Side-chain swaps in a nanobody against a DUF3768 protein

This site on the DUF3768 domain-containing protein from Agrobacterium vitis mixes hydrophobic side chains with acids and amides across strands, loops and a helix. A binder has to cover the greasy parts without stranding polar groups away from water. All structures and binding effects described here come from computation, not measurement.

Target sequence: METVPLPHGEAINFVNDCKRKSAKILGMELVYRRGGDLVLDNKNIVDFTMINYETRDWSSDADFLLRYLRDEGDHDALFVIVYE

Starting nanobody: QVQLQESGGGLVAAGGSLRLSCAASGNTDSIYVMGWYRQAPGKERELVASIFSLGLINYADSVKGRFTISRDNAKNTVYLAMASLKPEDTAVYYCAADVARGTLLSRRGRPPHYYWGQGTQVTVSS

A model of the two together, with the target as the first chain:
């Protein structure tokens, strides 16, 4: 599953909701609005599925995203979150 | 087209330290992950450590607490600081990078298509 592109505050709310429901977050990517189009920022992607699933602590993935969004997240970006 | 150049390998005594460097050049704007793999003779290439452009870091269990990956974003360079080296760390170490192609969902379930460096030998004696 993936979200629509979410503004910064809505992305935080979505990650917190996934944490509360114990839903697995698979990754996040950034998109920007350019002249009416949505443009993927190819450099700013995280893919948690590239990490060993057998030792994975999925709550730590949500915590990583919350720290990133709080501390470094670009309020001009939109966030697409891929989840299960 | 991405080119990766490793440096810093060599011979070191058990318990010693080395620092590997990997500089990326070419079309680096779409690199979303870089990392280090290693291959010992007769074994498959295995992940050692990786770092995403957003700062997520992953380590193989066998190196946790001994190895540290870091990145200099301004130089498109990643480093692997290796401490408390053991003979079983002996391998050719390869720098790897993947570039984003399409969306995260469209790539799900597909292995990454890494660009690879030529490799640097690390030999831990005794």
């Amino acid at each position: 599953m993936e979200t629509v592109p979410l503004p910064h505050g809505e992305a935080i709310n979505f990650v917190n909701d996934c944490k509360r429901k114990s839903a697995k977050i698979l990754g996040m990517e950034l998109v920007y609005r350019r002249g009416g189009d949505l443009v993927l920022d190819n450099k700013n992607i995280v893919d948690f599925t590239m990490i060993n699933y057998e030792t994975r602590d999925w709550s730590s993935d949500a915590d990583f995203l919350l720290r990133y969004l709080r501390d470094e997240g670009d309020h001009d970006a939109l966030f697409v979150i891929v989840y299960e | 087209q991405v080119q990766l150049q490793e440096s810093g390998g060599g011979l070191v005594a058990a318990g010693g330290s080395l620092r590997l460097s990997c500089a990326a050049s070419g079309n680096t704007d779409s690199i979303y992950v870089m990392g280090w793999y290693r291959q010992a003779p007769g074994k498959e290439r295995e992940l050692v450590a990786s770092i995403f452009s957003l700062g997520l870091i992953n380590y193989a269990d066998s190196v946790k607490g001994r190895f540290t990956i870091s990145r200099d974003n301004a130089k498109n360079t990643v480093y692997l600081a290796m401490a408390s080296l053991k003979p079983e760390d002996t391998a050719v170490y390869y720098c790897a990078a993947d570039v984003a192609r399409g969306t995260l969902l469209s790539r799900r379930g597909r292995p990454p298509h890494y660009y690879w460096g030529q490799g640097t030998q690390v030999t831990v004696s005794s």

Numbering is sequential along each chain, not an antibody scheme, and residues belong to the binder unless labelled as the target's. Each mutant is built on the best design so far, called the reference.

1. S30W+L56F. In CDR1, S30 grazes target N42 and K43; in CDR2, L56 rests on target V46, F48, I51 and F64. With both swaps in place, predicted binding is about as good as the reference's, and neither is kept. W30 meets target N42, while F56 gives up target I51, which framework L47 picks up. The changes may offset one another.

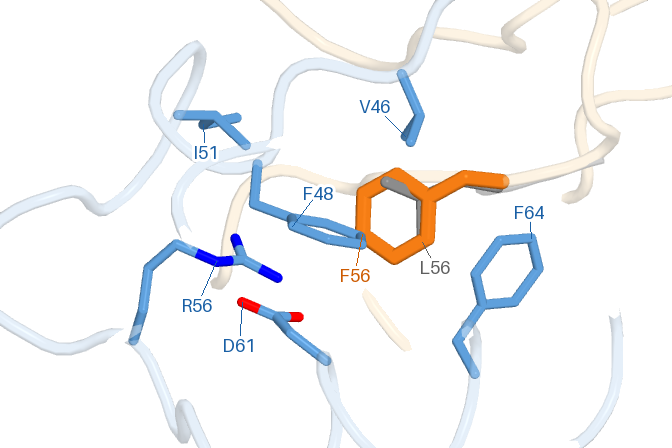
L56F beside target V46, F48, I51 and F64, with the old side chain gray, the new one orange and target residues blue. Only one of the repeated predictions is pictured each time, with dashes for its possible hydrogen bonds; the text counts only contacts that most of the models share.

2. V33S+T103F. V33 in CDR1 lightly touches target M50, and T103 in CDR3 brushes target E29 and L40. This variant is predicted to bind less strongly than the reference and is dropped. No reliable pose emerges, so contacts cannot explain the loss.

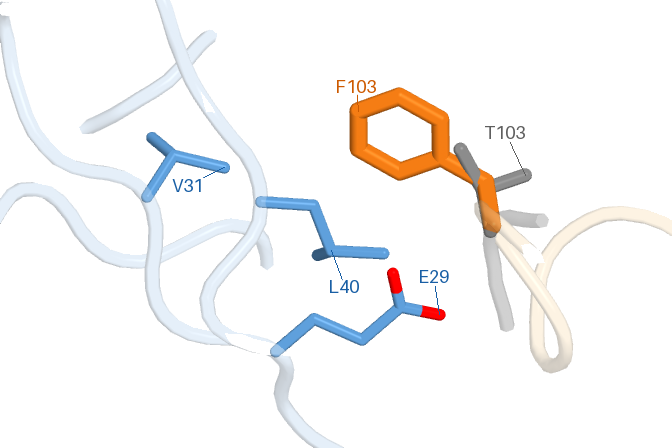
T103F with target E29, V31 and L40.

3. S30G+L104M. S30 lies at the rim by target N42 and K43. In CDR3, L104 covers target G27, M28, E29, D47 and V82, with a backbone hydrogen bond to target E29. Relative to the reference, modelled association hardly changes, so the reference stays. G30 remains peripheral, and M104 keeps the bond while trading target M28 for target L26, apparently a comparable hydrophobic fit.

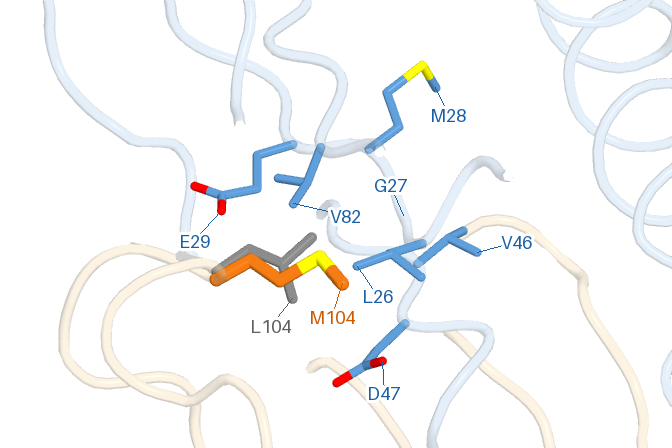
L104M with target L26, M28, E29, D47 and V82.

4. L54V+L56I. In CDR2, L54 contacts target N44, I45, V46 and Y68, and L56 contacts target V46, F48, I51 and F64. With these swaps, predicted engagement is far worse, and they are discarded. The pose is uncertain. Both new residues branch near the backbone, which may fit this patch poorly.

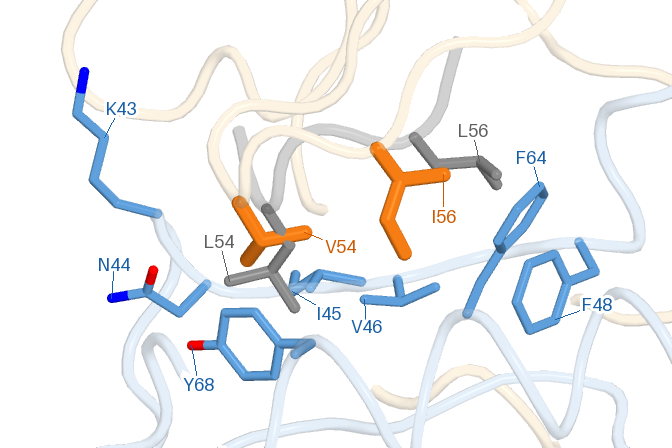
L54V+L56I with target V46, F48, F64 and Y68.

5. Y32R+L105Y+Y114D. Y32 in CDR1 leans on target I45 and M50; in CDR3, L105 meets target E2 and Y114 grazes target M50. The mutant is computed to bind far less strongly and is dropped. It has no dependable pose, though new charges beside hydrophobic residues are a plausible cost.

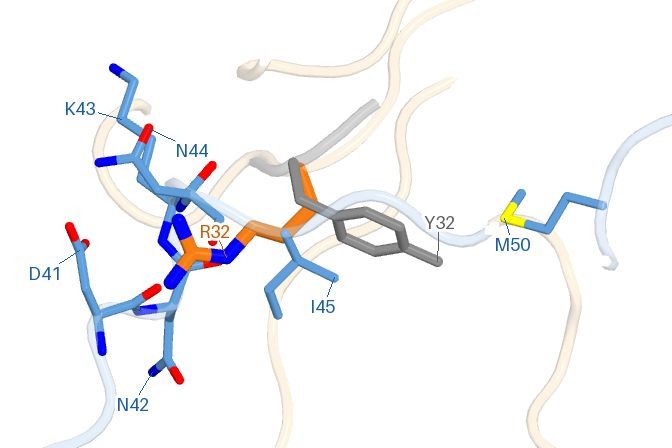
Y32R laid onto the reference pose, near target K43, I45 and M50.

6. L54I. L54 sits against target N44, I45, V46 and Y68. The swap leaves predicted association about the same and is not adopted. I54 loses target I45, while F52 gains target I51. Branching near the backbone thus seems acceptable here, pointing to valine's smaller size or L56I in mutant 4.

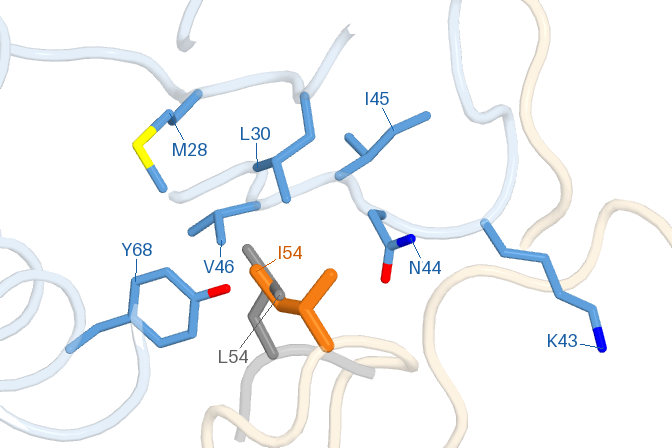
L54I with target N44, I45, V46 and Y68.

7. Y32L+G55T+L104M. Y32 contacts target I45 and M50, G55 in CDR2 skims target F64, and L104 lies along the strand bearing target E29. With all three in place, modelled binding is far worse, and the reference stands. No trustworthy pose results. Since mutant 3 tolerates L104M, suspicion falls on the other swaps.

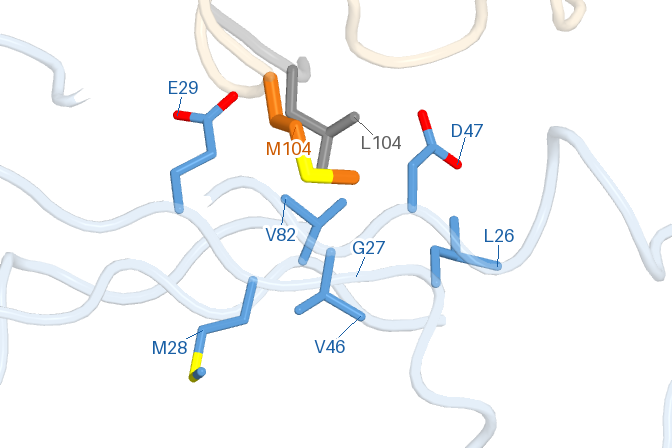
L104M with target G27, M28, E29 and V82.

8. A100D+L104R. A100 in CDR3 touches target N42, and L104 spans target G27 to E29, D47 and V82. This variant is expected to bind far less strongly and is dropped. Its placement is unresolved. Despite the nearby acids, burying new charges may cost more than pairing them returns.

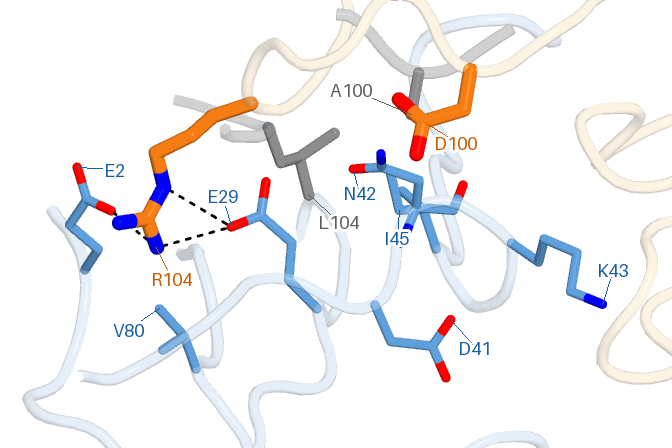
A100D+L104R with target E2, E29, D41 and N42.

9. S30Q+S53T+L54I. S30 grazes target N42 and K43, S53 in CDR2 hydrogen-bonds to the backbone of target K43, and L54 contacts target N44 to V46 and Y68. Together the swaps strengthen predicted association, and this mutant becomes the reference. Q30 hydrogen-bonds to target N42, T53 touches target K43 without the old bond, and I54 loses target I45. Glutamine's longer reach may help, but its effect is not isolated.

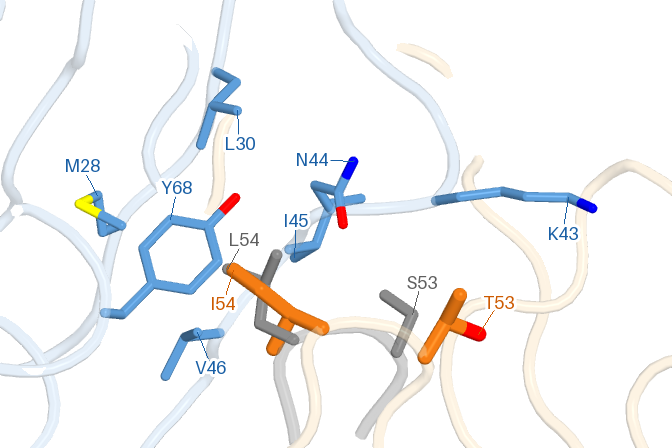
S53T+L54I with target K43, N44, V46 and Y68.

10. I54M+L56V. I54 rests on target N44, V46 and Y68, and L56 on target F48, I51 and F64. With this pair, computed engagement is worse, and the reference holds. No convincing pose is found; valine may be too short to reach the target's aromatic rings.

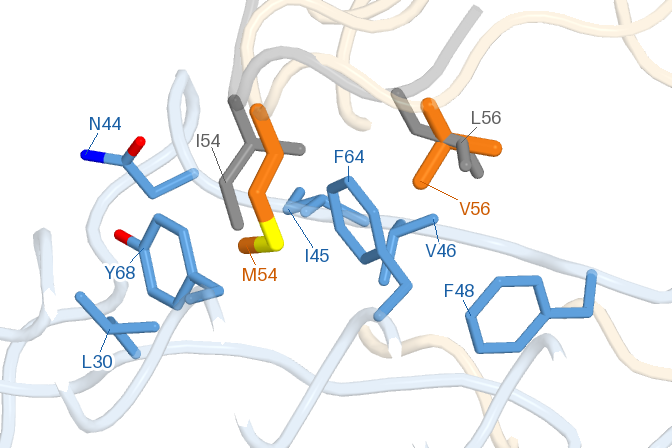
I54M+L56V with target V46, F48, F64 and Y68.

11. L104I+L105P+R108A. In the reference's CDR3, L104 touches target E29, and L105 contacts target E29 and D47, with a backbone hydrogen bond to the former. R108 meets target L26 and forms a salt bridge with target E84. The variant is predicted to bind less strongly and is dropped. The pose shifts: I104 spreads across the strands, but P105 makes little contact, A108 has no stable partner, and L56 leaves target F48 and I51. Proline's rigid backbone, lacking an amide hydrogen, may contribute.

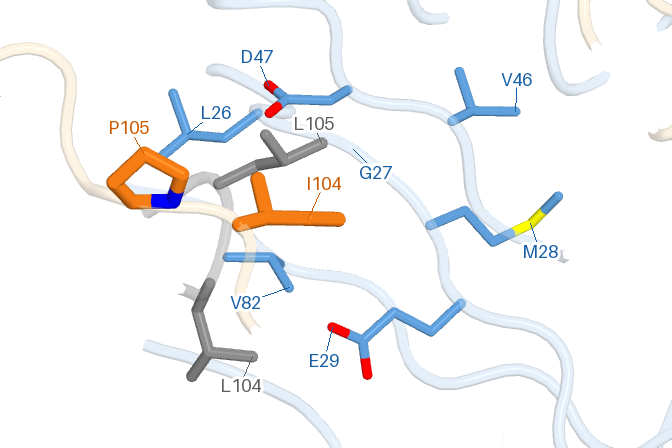
L104I+L105P near target E29, D47 and V82, with the old binder laid onto the new pose.

12. L56F+L105A. L56 contacts target F48, I51 and F64, and L105 contacts target E29 and D47. Relative to the reference, modelled association strengthens, and both swaps are carried forward. F56 covers target V46, F48 and F64, and A105 meets target E2. Elsewhere L47 gains target I51, I54 gains target I45, and Y59 makes a backbone hydrogen bond to target N52. Mutant 1 includes L56F without benefit, so the gain may depend on L105A or the changed background.

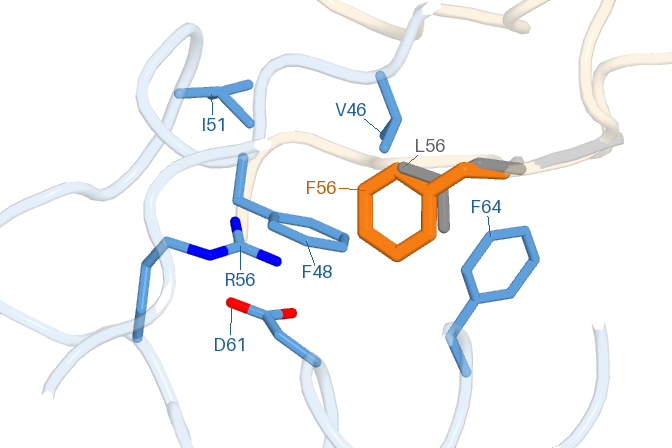
L56F with target V46, F48, I51 and F64.

13. T53L. T53 lies against target K43. With leucine in place, predicted engagement roughly matches the reference's, so threonine stays. L53 touches the same lysine, and contacts gained and lost elsewhere appear to balance.

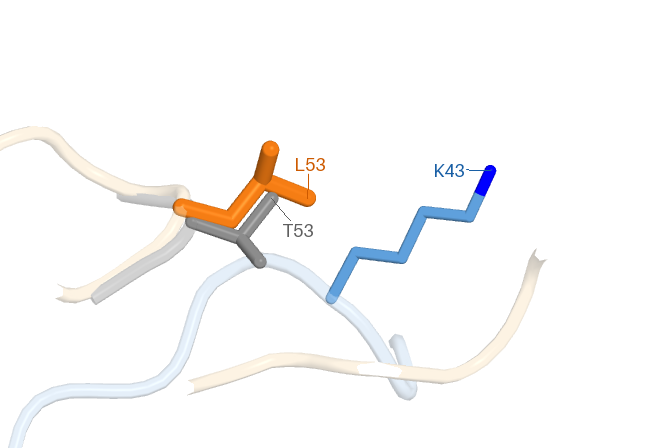
T53L with target K43.

14. N58A. N58 in CDR2 rests on target I51. The variant is computed to bind more strongly and becomes the reference. A58 still touches target I51, while T103 loses target L40. No new contact explains the gain; removing an amide beside a hydrophobic side chain may lower the cost of shedding water.

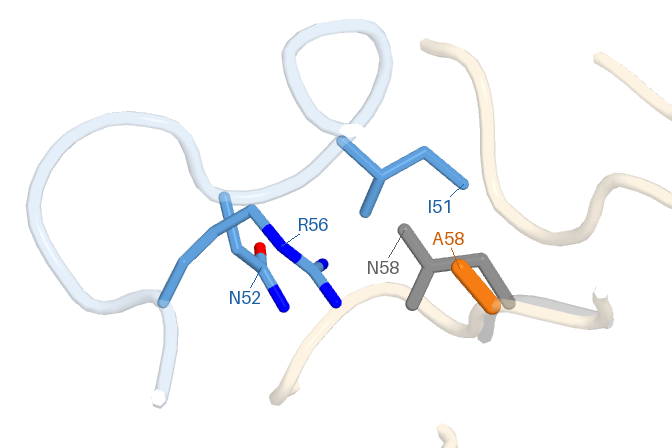
N58A with target I51, N52 and R56.

15. I31L+R108L. I31 in CDR1 brushes target K43, and R108 now only skims target L26, T49 and V82. The pair strengthens predicted association and is kept. L31 stays marginal, whereas L108 settles onto target L26 and V82. That hydrophobic match is the likelier cause, though neither swap is tested alone.

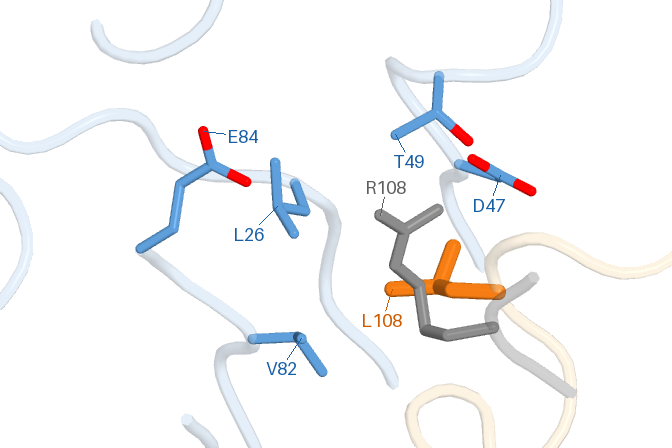
R108L with target L26, T49, V82 and E84.

16. I54D+Y114Q. I54 nestles among target N44, I45, V46, F64 and Y68, and Y114 grazes target M50. With these swaps, modelled engagement is far worse, and they are discarded. There is no reliable pose, but a carboxylate in this largely hydrophobic hollow is probably costly.

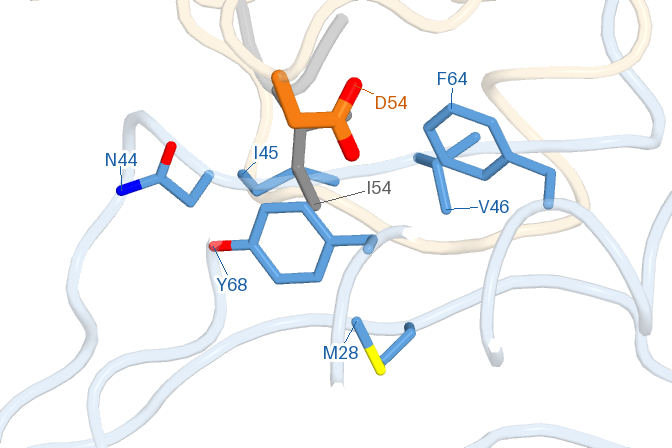
I54D laid onto the reference pose, among target I45, V46, F64 and Y68.

17. F56I+A100N. F56 covers target V46, F48 and F64, and A100 touches target N42. The mutant is predicted to bind far less strongly and is dropped. Its pose is unsettled. As in mutants 4 and 10, branching near the backbone at position 56 may fit badly, although A100N could also be responsible.

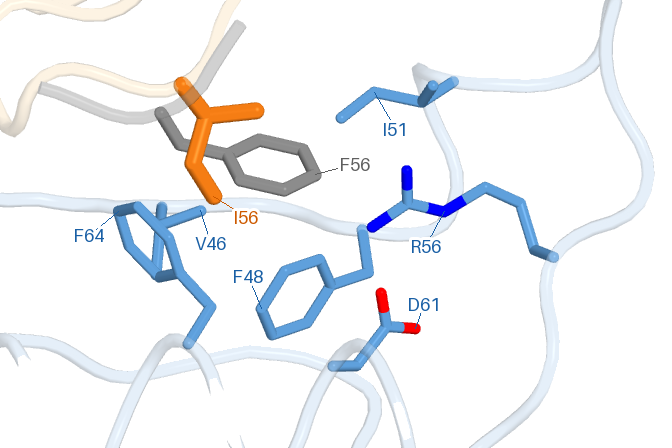
F56I with target V46, F48 and F64.

18. F52L+G55P. F52 in CDR2 lies across target V46, D47 and M50, and G55 skims target F64. Relative to the reference, computed association weakens greatly, and neither swap is kept. L52 loses target D47, and P55 still only skims. Although L108 gains target T49, contacts are lost at L47, I54 and F56, suggesting that the smaller side chain or the stiffened turn unsettles CDR2.

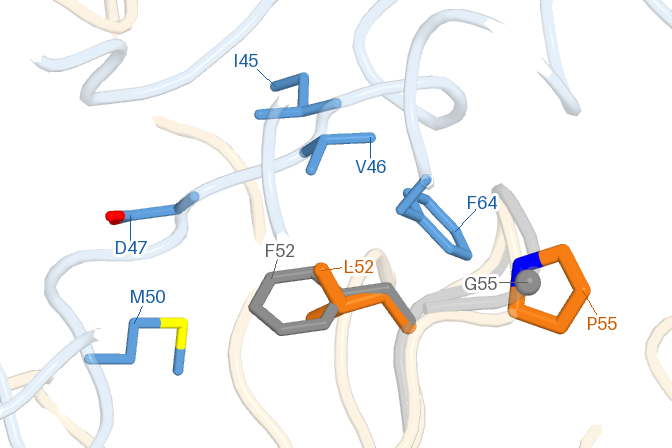
F52L+G55P with target V46, D47, M50 and F64.

The best design is mutant 15, which carries S30Q+I31L+S53T+L54I+L56F+N58A+L105A+R108L. It is predicted to bind far better than the start, with a confidently modelled interface.

Final sequence: QVQLQESGGGLVAAGGSLRLSCAASGNTDQLYVMGWYRQAPGKERELVASIFTIGFIAYADSVKGRFTISRDNAKNTVYLAMASLKPEDTAVYYCAADVARGTLASRLGRPPHYYWGQGTQVTVSS

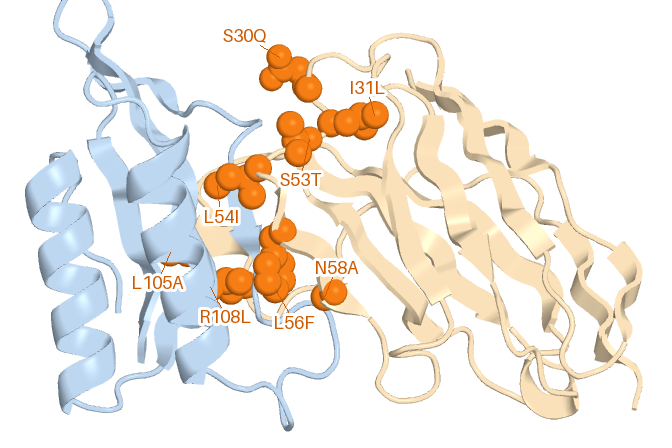
The final complex, with the target pale blue, the binder pale orange and side chains that differ from the start as orange spheres.

The predictions favor a hydrophobic CDR2 core against target V46, F48, M50, F64 and Y68: phenylalanine at 52, isoleucine or leucine at 54, and phenylalanine or leucine at 56, with alanine nearby at 58. In CDR3 they favor leucine or methionine at 104, keeping the backbone bond to target E29, and probably leucine at 108 against target L26 and V82. Y32, V33 and L47 extend the cover over target I45, M50 and I51. At the edge, the Y59 backbone and framework D61 hydrogen-bond to target N52.

What to avoid is less certain, because it rests on combined swaps. The predictions disfavor designs with charge at 32, 54, 100 or 104, valine or isoleucine at 56, proline at 105, or anything larger in place of G55 or A100.